A nanobody against a DUF6194 domain-containing protein

The surface this nanobody covers, on a DUF6194 domain-containing protein from Actinomycetes, is mostly helical. One stretch presents small and nonpolar side chains between exposed glutamates, and beside it lie a second helix and a loop with accessible backbone. All structures here are computed, and every statement about binding is inferred from them without any measurement.

Target sequence: MKADQVRTYIVERFPDLMVAENFGDIFFIYDPHGDLPPKRQMPFATIVVGDTYDSTSALATDGAFRLNIGLTKDTYLSLFGPVPTIRDENGVYATDYDYTVRDQLMPHPIYAGQHWACVVAPGVETFEALTPLLAEAYGFAARKDANWRARGRSGATGDNSGAVDGDPESR

Starting nanobody: EVQLVESGGGLVQPGGSLRLSCAASGGISSSRLMGWFRQAPGKEREFVAAILTRSGSTAYADSVKGRFTISADNSKNTAYLQMNSLKPEDTAVYYCAKFNSKGLFDWGQGTLVTVSS

Structure prediction before any mutation:
Amino acid sequence: MKADQVRTYIVERFPDLMVAENFGDIFFIYDPHGDLPPKRQMPFATIVVGDTYDSTSALATDGAFRLNIGLTKDTYLSLFGPVPTIRDENGVYATDYDYTVRDQLMPHPIYAGQHWACVVAPGVETFEALTPLLAEAYGFAARKDANWRARGRSGATGDNSGAVDGDPESR
Amino acid sequence: EVQLVESGGGLVQPGGSLRLSCAASGGISSSRLMGWFRQAPGKEREFVAAILTRSGSTAYADSVKGRFTISADNSKNTAYLQMNSLKPEDTAVYYCAKFNSKGLFDWGQGTLVTVSS
């Protein structure tokens, strides 16, 4: 798979996204109203194309990308077992995984504690078989957004104490 | 030690139905990500469907969407593929796949499905 093919799959299959790009890295954010404050612009999946973000996967050596997916706790634990707890001097989880291996689904080297998983340069079969994880990550992001809006919007600049019907004004 | 055993393949007429089963033997703590692929003669193996068996989250290839349903029985560590409205182009060897503890998929031996009059 190429990074652009994975991006295309995600944007065609999952509606209501903000797609942010930074130095070739791609961030997929559920933003159904185009109104998320910056503090709430949390991706459910990302594509990292170089070693600028981190060098744990050695992406620069062959121009590979890493697909990262924010899983639910239950899904992470069912796939990988307990979250790793020991970090090296660079903040990378000390596990038996080789974070440079291609086409292998594994805990995220830095964000496994938040139930993130990753795969470097997935082949077509691996990518297609893991697409239920993308669907779940998207659905999890949508539920978090709905819950936040039901409690009244927080994290917006200014006072949110009176916003029971917290829809933003029309643009 | 963990083996994937597919069953339920056979000969069926166009418009017919089959249910494939994939059981994992050996009783290990294993991933809950399972799927089906198929390979027709002279073609590359292609994705059919996948399921997160714990949450029920699914994905389907466009060619089978609306006709095939993947499901799971967690108490039996078994995934199923219900195939309805079968067409001659569905003729293939169907392979079960399961995510293993090393982050790779284990593959079954395959079961042949033939859709012909």

Residues are numbered sequentially along each chain, without an antibody numbering scheme. At the start, binder Leu33, Ala50 and Leu52 gather around target Pro132, while the framework and CDR3 cover target Glu125 to Ala129. CDR3 also runs alongside target Gln104 and Leu105. Each design is made from the baseline, the best design so far, and compared with it. All mutations are in the binder.

The first design carries R32G, and its rank is essentially unchanged. Arg32 in CDR1 rests against target Ser78, whereas glycine only grazes Ser78 and Leu79. Removing so large a side chain without a penalty suggests that it contributes little. The baseline stays as it is.

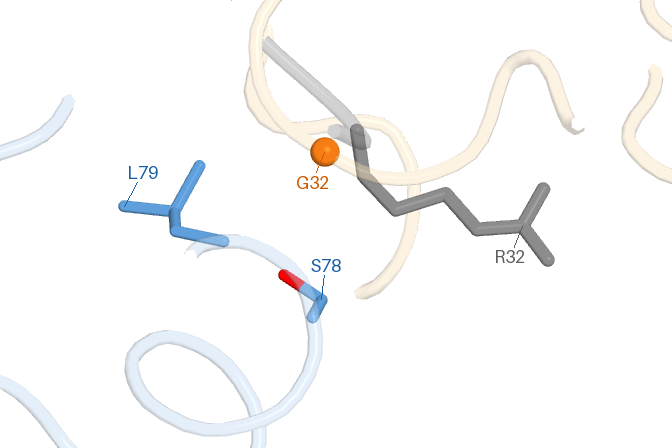
R32G beside target Ser78 and Leu79, with the old side chain in gray, the new one in orange and target residues in blue. Here and below, any dashes link polar atoms that lie close in one sampled model; some don't hold up in repeat predictions, and the text doesn't count them.

With S31I/S101P, predicted affinity decreases sharply. Position 31 in CDR1 has no consistent contact as either residue, and position 101 in CDR3 only brushes target Tyr97 before and after, so the contacts do not explain the loss. Proline restricts the backbone and could disturb CDR3, but the two mutations cannot be separated here.

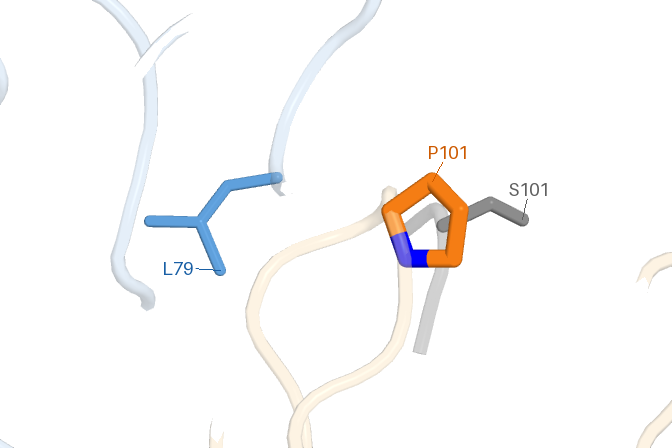
S101P, shown with target Leu79.

A50S ranks worse. Ala50 in CDR2 sits against target Ala129 and Pro132. Serine keeps these contacts and adds a hydrogen bond to the Ala129 backbone, while binder Leu52 loses target Thr75 and binder Ala59 loses target Thr131. A hydroxyl must shed water to enter this nonpolar patch, and the new bond may not repay that cost.

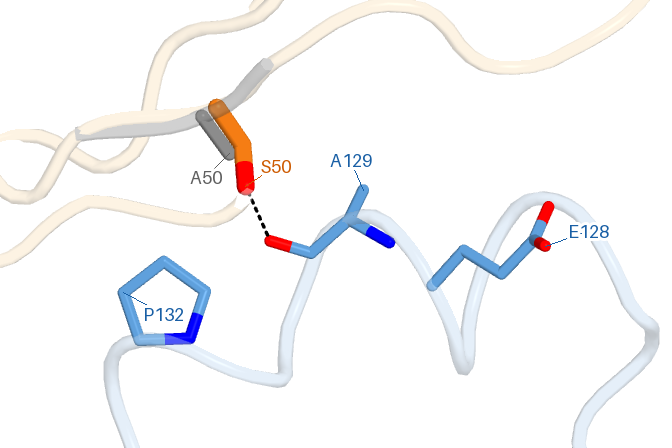
A50S with target Glu128, Ala129 and Pro132.

Predicted affinity decreases with S55N. Both serine and asparagine at this CDR2 position hydrogen-bond to target Glu136, but binder Leu52 now loses its contact with target Pro132. The larger amide may keep the bond only by shifting the loop slightly.

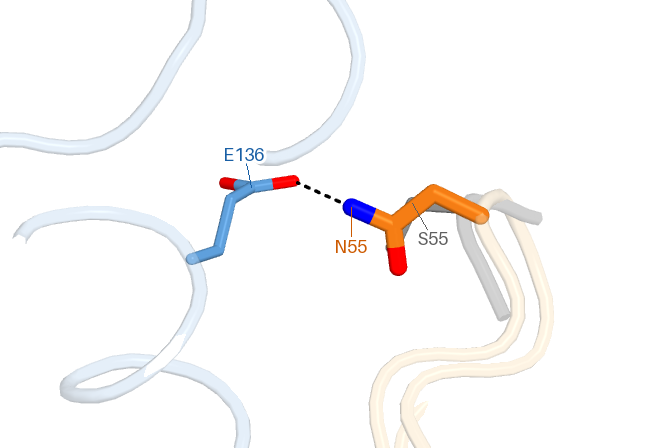
S55N and target Glu136.

The double mutation R32W/G103M ranks far worse. Tryptophan lies against target Ser78, as arginine does. In CDR3, Gly103 forms a backbone-to-backbone hydrogen bond with target Leu105, and methionine exchanges it for side-chain contacts with target Leu79, Phe80 and Leu105. The lost bond is a plausible cause, although the tryptophan may share responsibility.

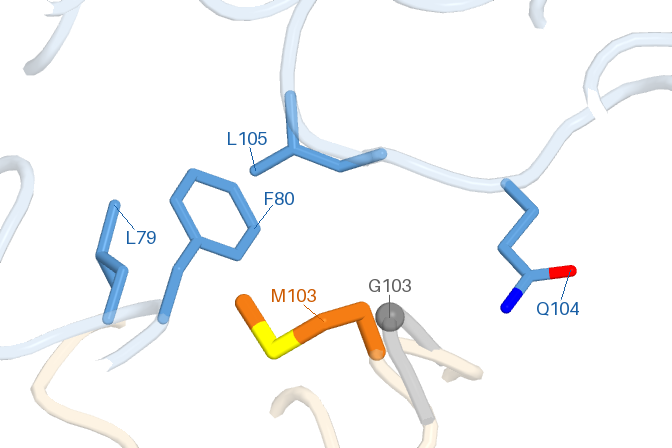
G103M among target Leu79, Phe80, Gln104 and Leu105.

S55D/F99W brings a large decrease in predicted affinity. Aspartate replaces the serine's hydrogen bond to target Glu136 with a negative charge close to that carboxylate. In CDR3, tryptophan keeps the contact that Phe99 makes with target Leu105 and also reaches target Thr126, while binder Trp107 loses target Glu125. Charge repulsion, the bulkier ring or both could be at fault.

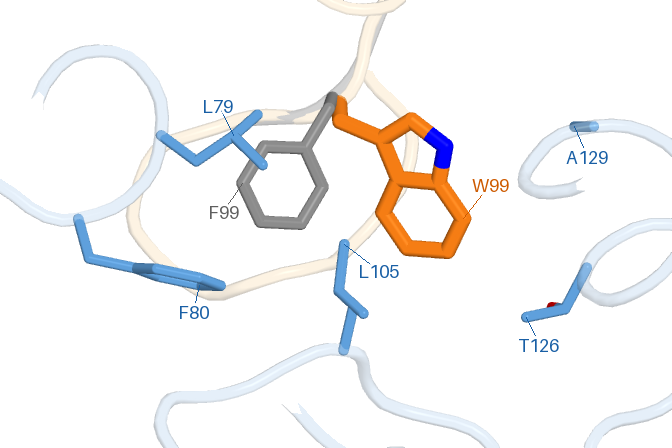
F99W with target Leu79, Phe80, Leu105, Thr126 and Ala129.

L33V ranks far below the baseline. Leu33 in CDR1 reaches target Pro132 and Leu133, whereas valine, one carbon shorter and branched nearer the backbone, only skims target Leu79 and Ala129. Binder Leu52 also loses target Thr75. The leucine's length appears necessary to fill the nonpolar center of the interface.

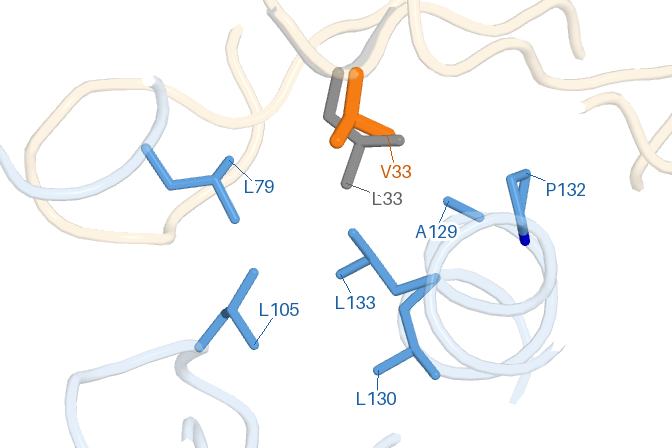
L33V amid target Leu79, Leu105, Ala129, Leu130, Pro132 and Leu133.

For G103D, predicted affinity decreases steeply. The backbone bond to target Leu105 disappears, and aspartate finds no lasting partner. Binder Leu104 loses target Gln104 and binder Leu33 loses target Leu133, and new backbone bonds from binder Ser31 and Ser101 do not compensate. This single mutation suggests that the loop needs glycine's small size or conformational freedom to lie against the target.

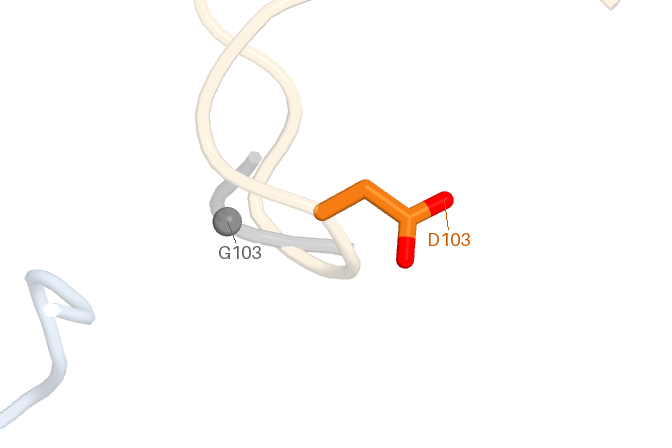
G103D, with the old binder laid onto the new pose and no target residue near enough to be drawn.

S31G/G103L ranks much worse. Gly31 comes lightly against target Ser78 and Leu79, where serine has no regular contact. Leu103 meets target Phe80 and Leu105 but lacks the backbone bond. Position 31 may play a part, yet methionine, aspartate and leucine at 103 all lose the same bond, and all appear in designs that fare badly.

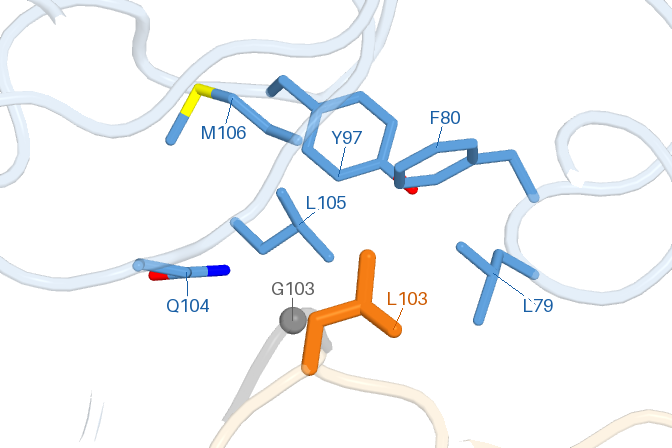
G103L with target Leu79, Phe80, Tyr97, Gln104, Leu105 and Met106.

With S57T, predicted affinity increases. Ser57 in CDR2 lies just within reach of target Pro132 and Glu136, while threonine settles against both and hydrogen-bonds to Glu136. Its extra methyl group probably fills space beside the proline and helps orient the hydroxyl. This design becomes the baseline.

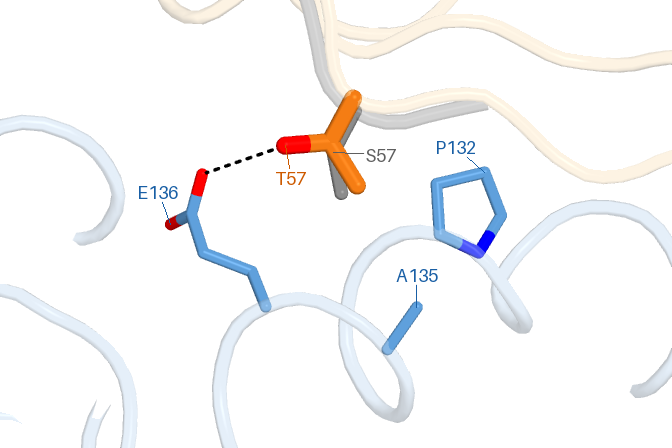
S57T with target Pro132, Ala135 and Glu136.

R32K/L104R leaves the ranking about level. Lysine keeps the contact with target Ser78. Arg104 in CDR3 stays against target Gln104, as leucine does, and adds hydrogen bonds to the backbone of target Arg102 and Asp103. Meanwhile binder Leu33 loses target Leu133, and binder Phe99 trades target Thr126 and Ala129 for Leu79 and Phe80. Gains and losses may cancel, and neither mutation is kept.

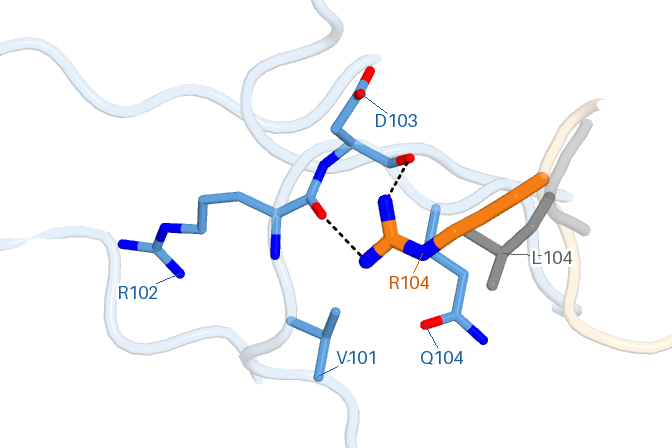
L104R alongside target Val101, Arg102, Asp103 and Gln104.

F99Y causes a large drop in rank. In the current baseline, Phe99 lies against target Thr126 and Ala129. Tyrosine leaves these for target Leu105, and binder Phe105 loses target Glu125. The site seems to lack room for anything beyond the phenyl ring, which would also fit the poor result of the design containing tryptophan.

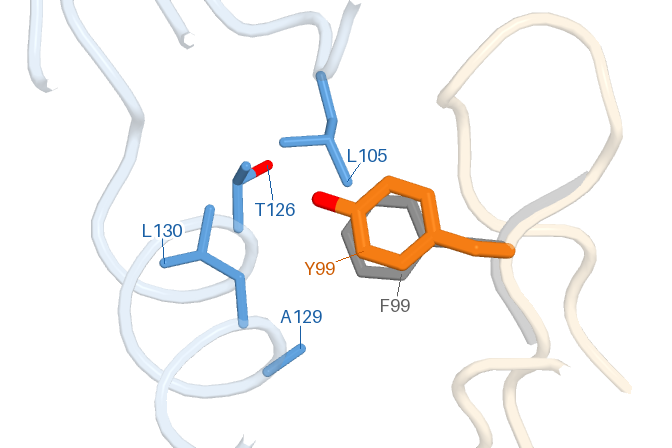
F99Y with target Leu105, Thr126, Ala129 and Leu130.

R32G/F105L ranks better. Gly32 again only grazes target Ser78 and Leu79. In CDR3, leucine keeps the phenylalanine's contacts with target Glu125 and Ala129 but gives up Thr126. Binder Phe99 gains target Leu130, and binder Thr57 loses its hydrogen bond to target Glu136. The smaller residue at 105 may let Phe99 sit more snugly. R32G alone was neutral in the starting design, but F105L is not tested alone, so the gain belongs to the pair. Both join S57T in the baseline.

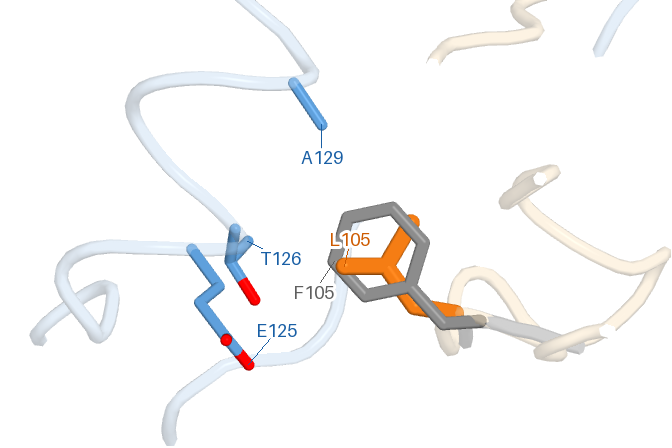
F105L against target Glu125, Thr126 and Ala129.

S31Y makes no appreciable difference to predicted affinity. Serine and tyrosine alike have only a glancing contact with target Ser78, so the ring seems neither to help nor to obstruct. The baseline keeps serine.

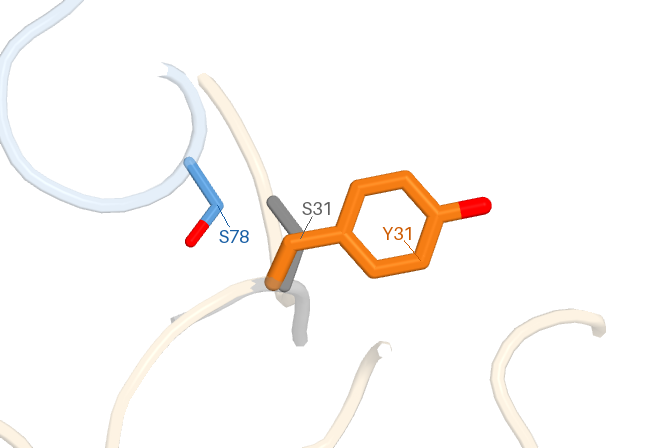
S31Y near target Ser78.

The design with A50M ranks about even with the baseline. Methionine covers target Ala129 and Pro132 as alanine does. Binder Thr57 regains its bond to target Glu136, and binder Leu33 exchanges target Leu130 for Leu79. Since a longer nonpolar side chain is tolerated, the earlier penalty for serine probably reflects polarity more than size. Alanine stays.

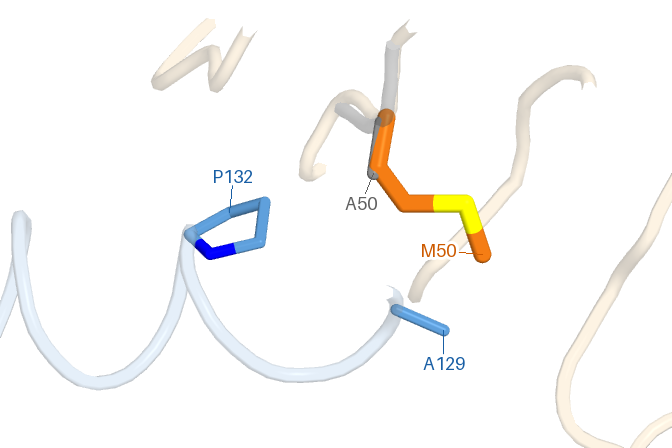
A50M with target Ala129 and Pro132.

Predicted affinity holds steady with L104I. Isoleucine lies against target Gln104 just as leucine does, although binder Ser101 loses a backbone hydrogen bond to target Tyr97. The exact shape of this side chain seems to matter little, and the mutation is not carried forward.

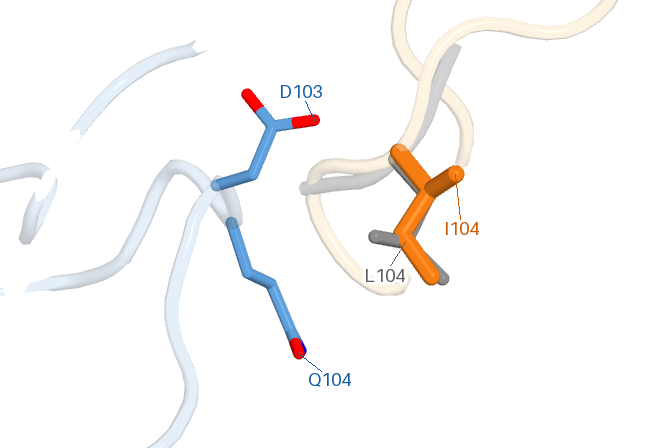
L104I beside target Asp103 and Gln104.

L105I ranks about the same as the baseline. Binder Leu105 rests on target Glu125 and Ala129, while isoleucine touches these and Thr126 only lightly. The looser fit has no evident cost, suggesting that either aliphatic shape will serve. Leucine is retained.

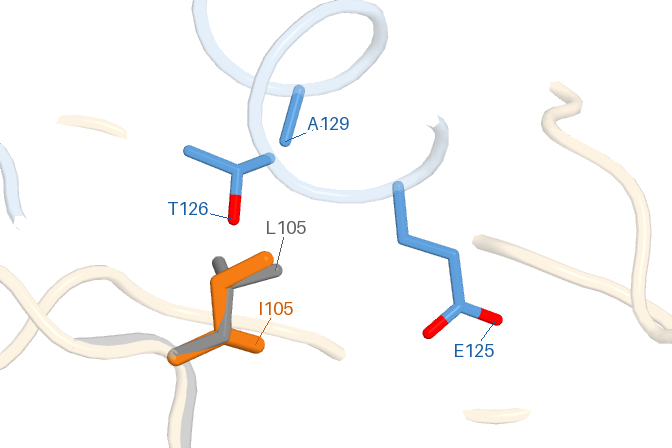
L105I with target Glu125, Thr126 and Ala129.

With S29A/K102R, predicted affinity is effectively unchanged. Position 29 in CDR1 stays clear of the target as either residue. Position 102 in CDR3 hydrogen-bonds to target Gln104 through its backbone, which arginine can do as well as lysine. Neither mutation is adopted.

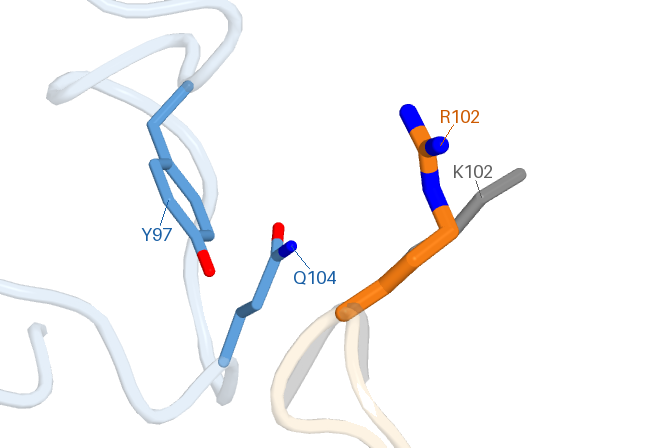
K102R with target Tyr97 and Gln104.

The best design overall carries R32G/S57T/F105L. It ranks better than the starting nanobody, and its interface is predicted with confidence.

Final nanobody: EVQLVESGGGLVQPGGSLRLSCAASGGISSSGLMGWFRQAPGKEREFVAAILTRSGTTAYADSVKGRFTISADNSKNTAYLQMNSLKPEDTAVYYCAKFNSKGLLDWGQGTLVTVSS

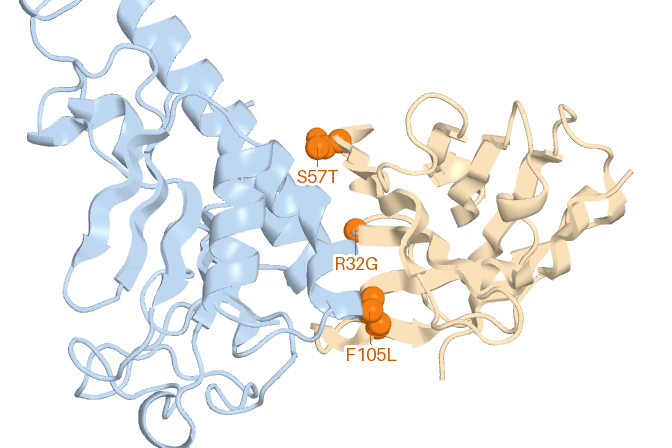
The final complex, with the target in pale blue, the binder in pale orange and side chains that differ from the start as orange spheres.

On this target, the predictions favor close nonpolar contact along the helical surface from Ala129 to Leu133. In the binder, that means the reach of leucine at 33, phenylalanine at 99, and a nonpolar residue such as alanine or methionine at 50. Near target Glu136, they favor small neutral hydroxyl residues: serine at 55 for its hydrogen bond, and threonine at 57, whose contact with target Pro132 persists even when its own bond is absent. Along the target loop, they favor glycine at binder position 103, which pairs with the backbone of target Leu105.

Leucine or isoleucine suits binder position 105 in the company of Gly32, and binder positions 29, 31, 32, 102 and 104 accept at least some substitutions. Binder Phe37, Arg45, Phe47, Leu52, Ala59 and Trp107 also support the modelled interface, with Arg45 forming a salt bridge to target Glu125, but none is varied here.

The predictions disfavor shortening binder Leu33, enlarging Phe99, replacing Gly103, or introducing serine at 50 or asparagine at 55. Aspartate at 55 and proline at 101 are also suspect, though each appears only alongside another mutation. An added hydrogen bond or nonpolar contact is no assurance of higher predicted affinity when it disturbs the fit already there.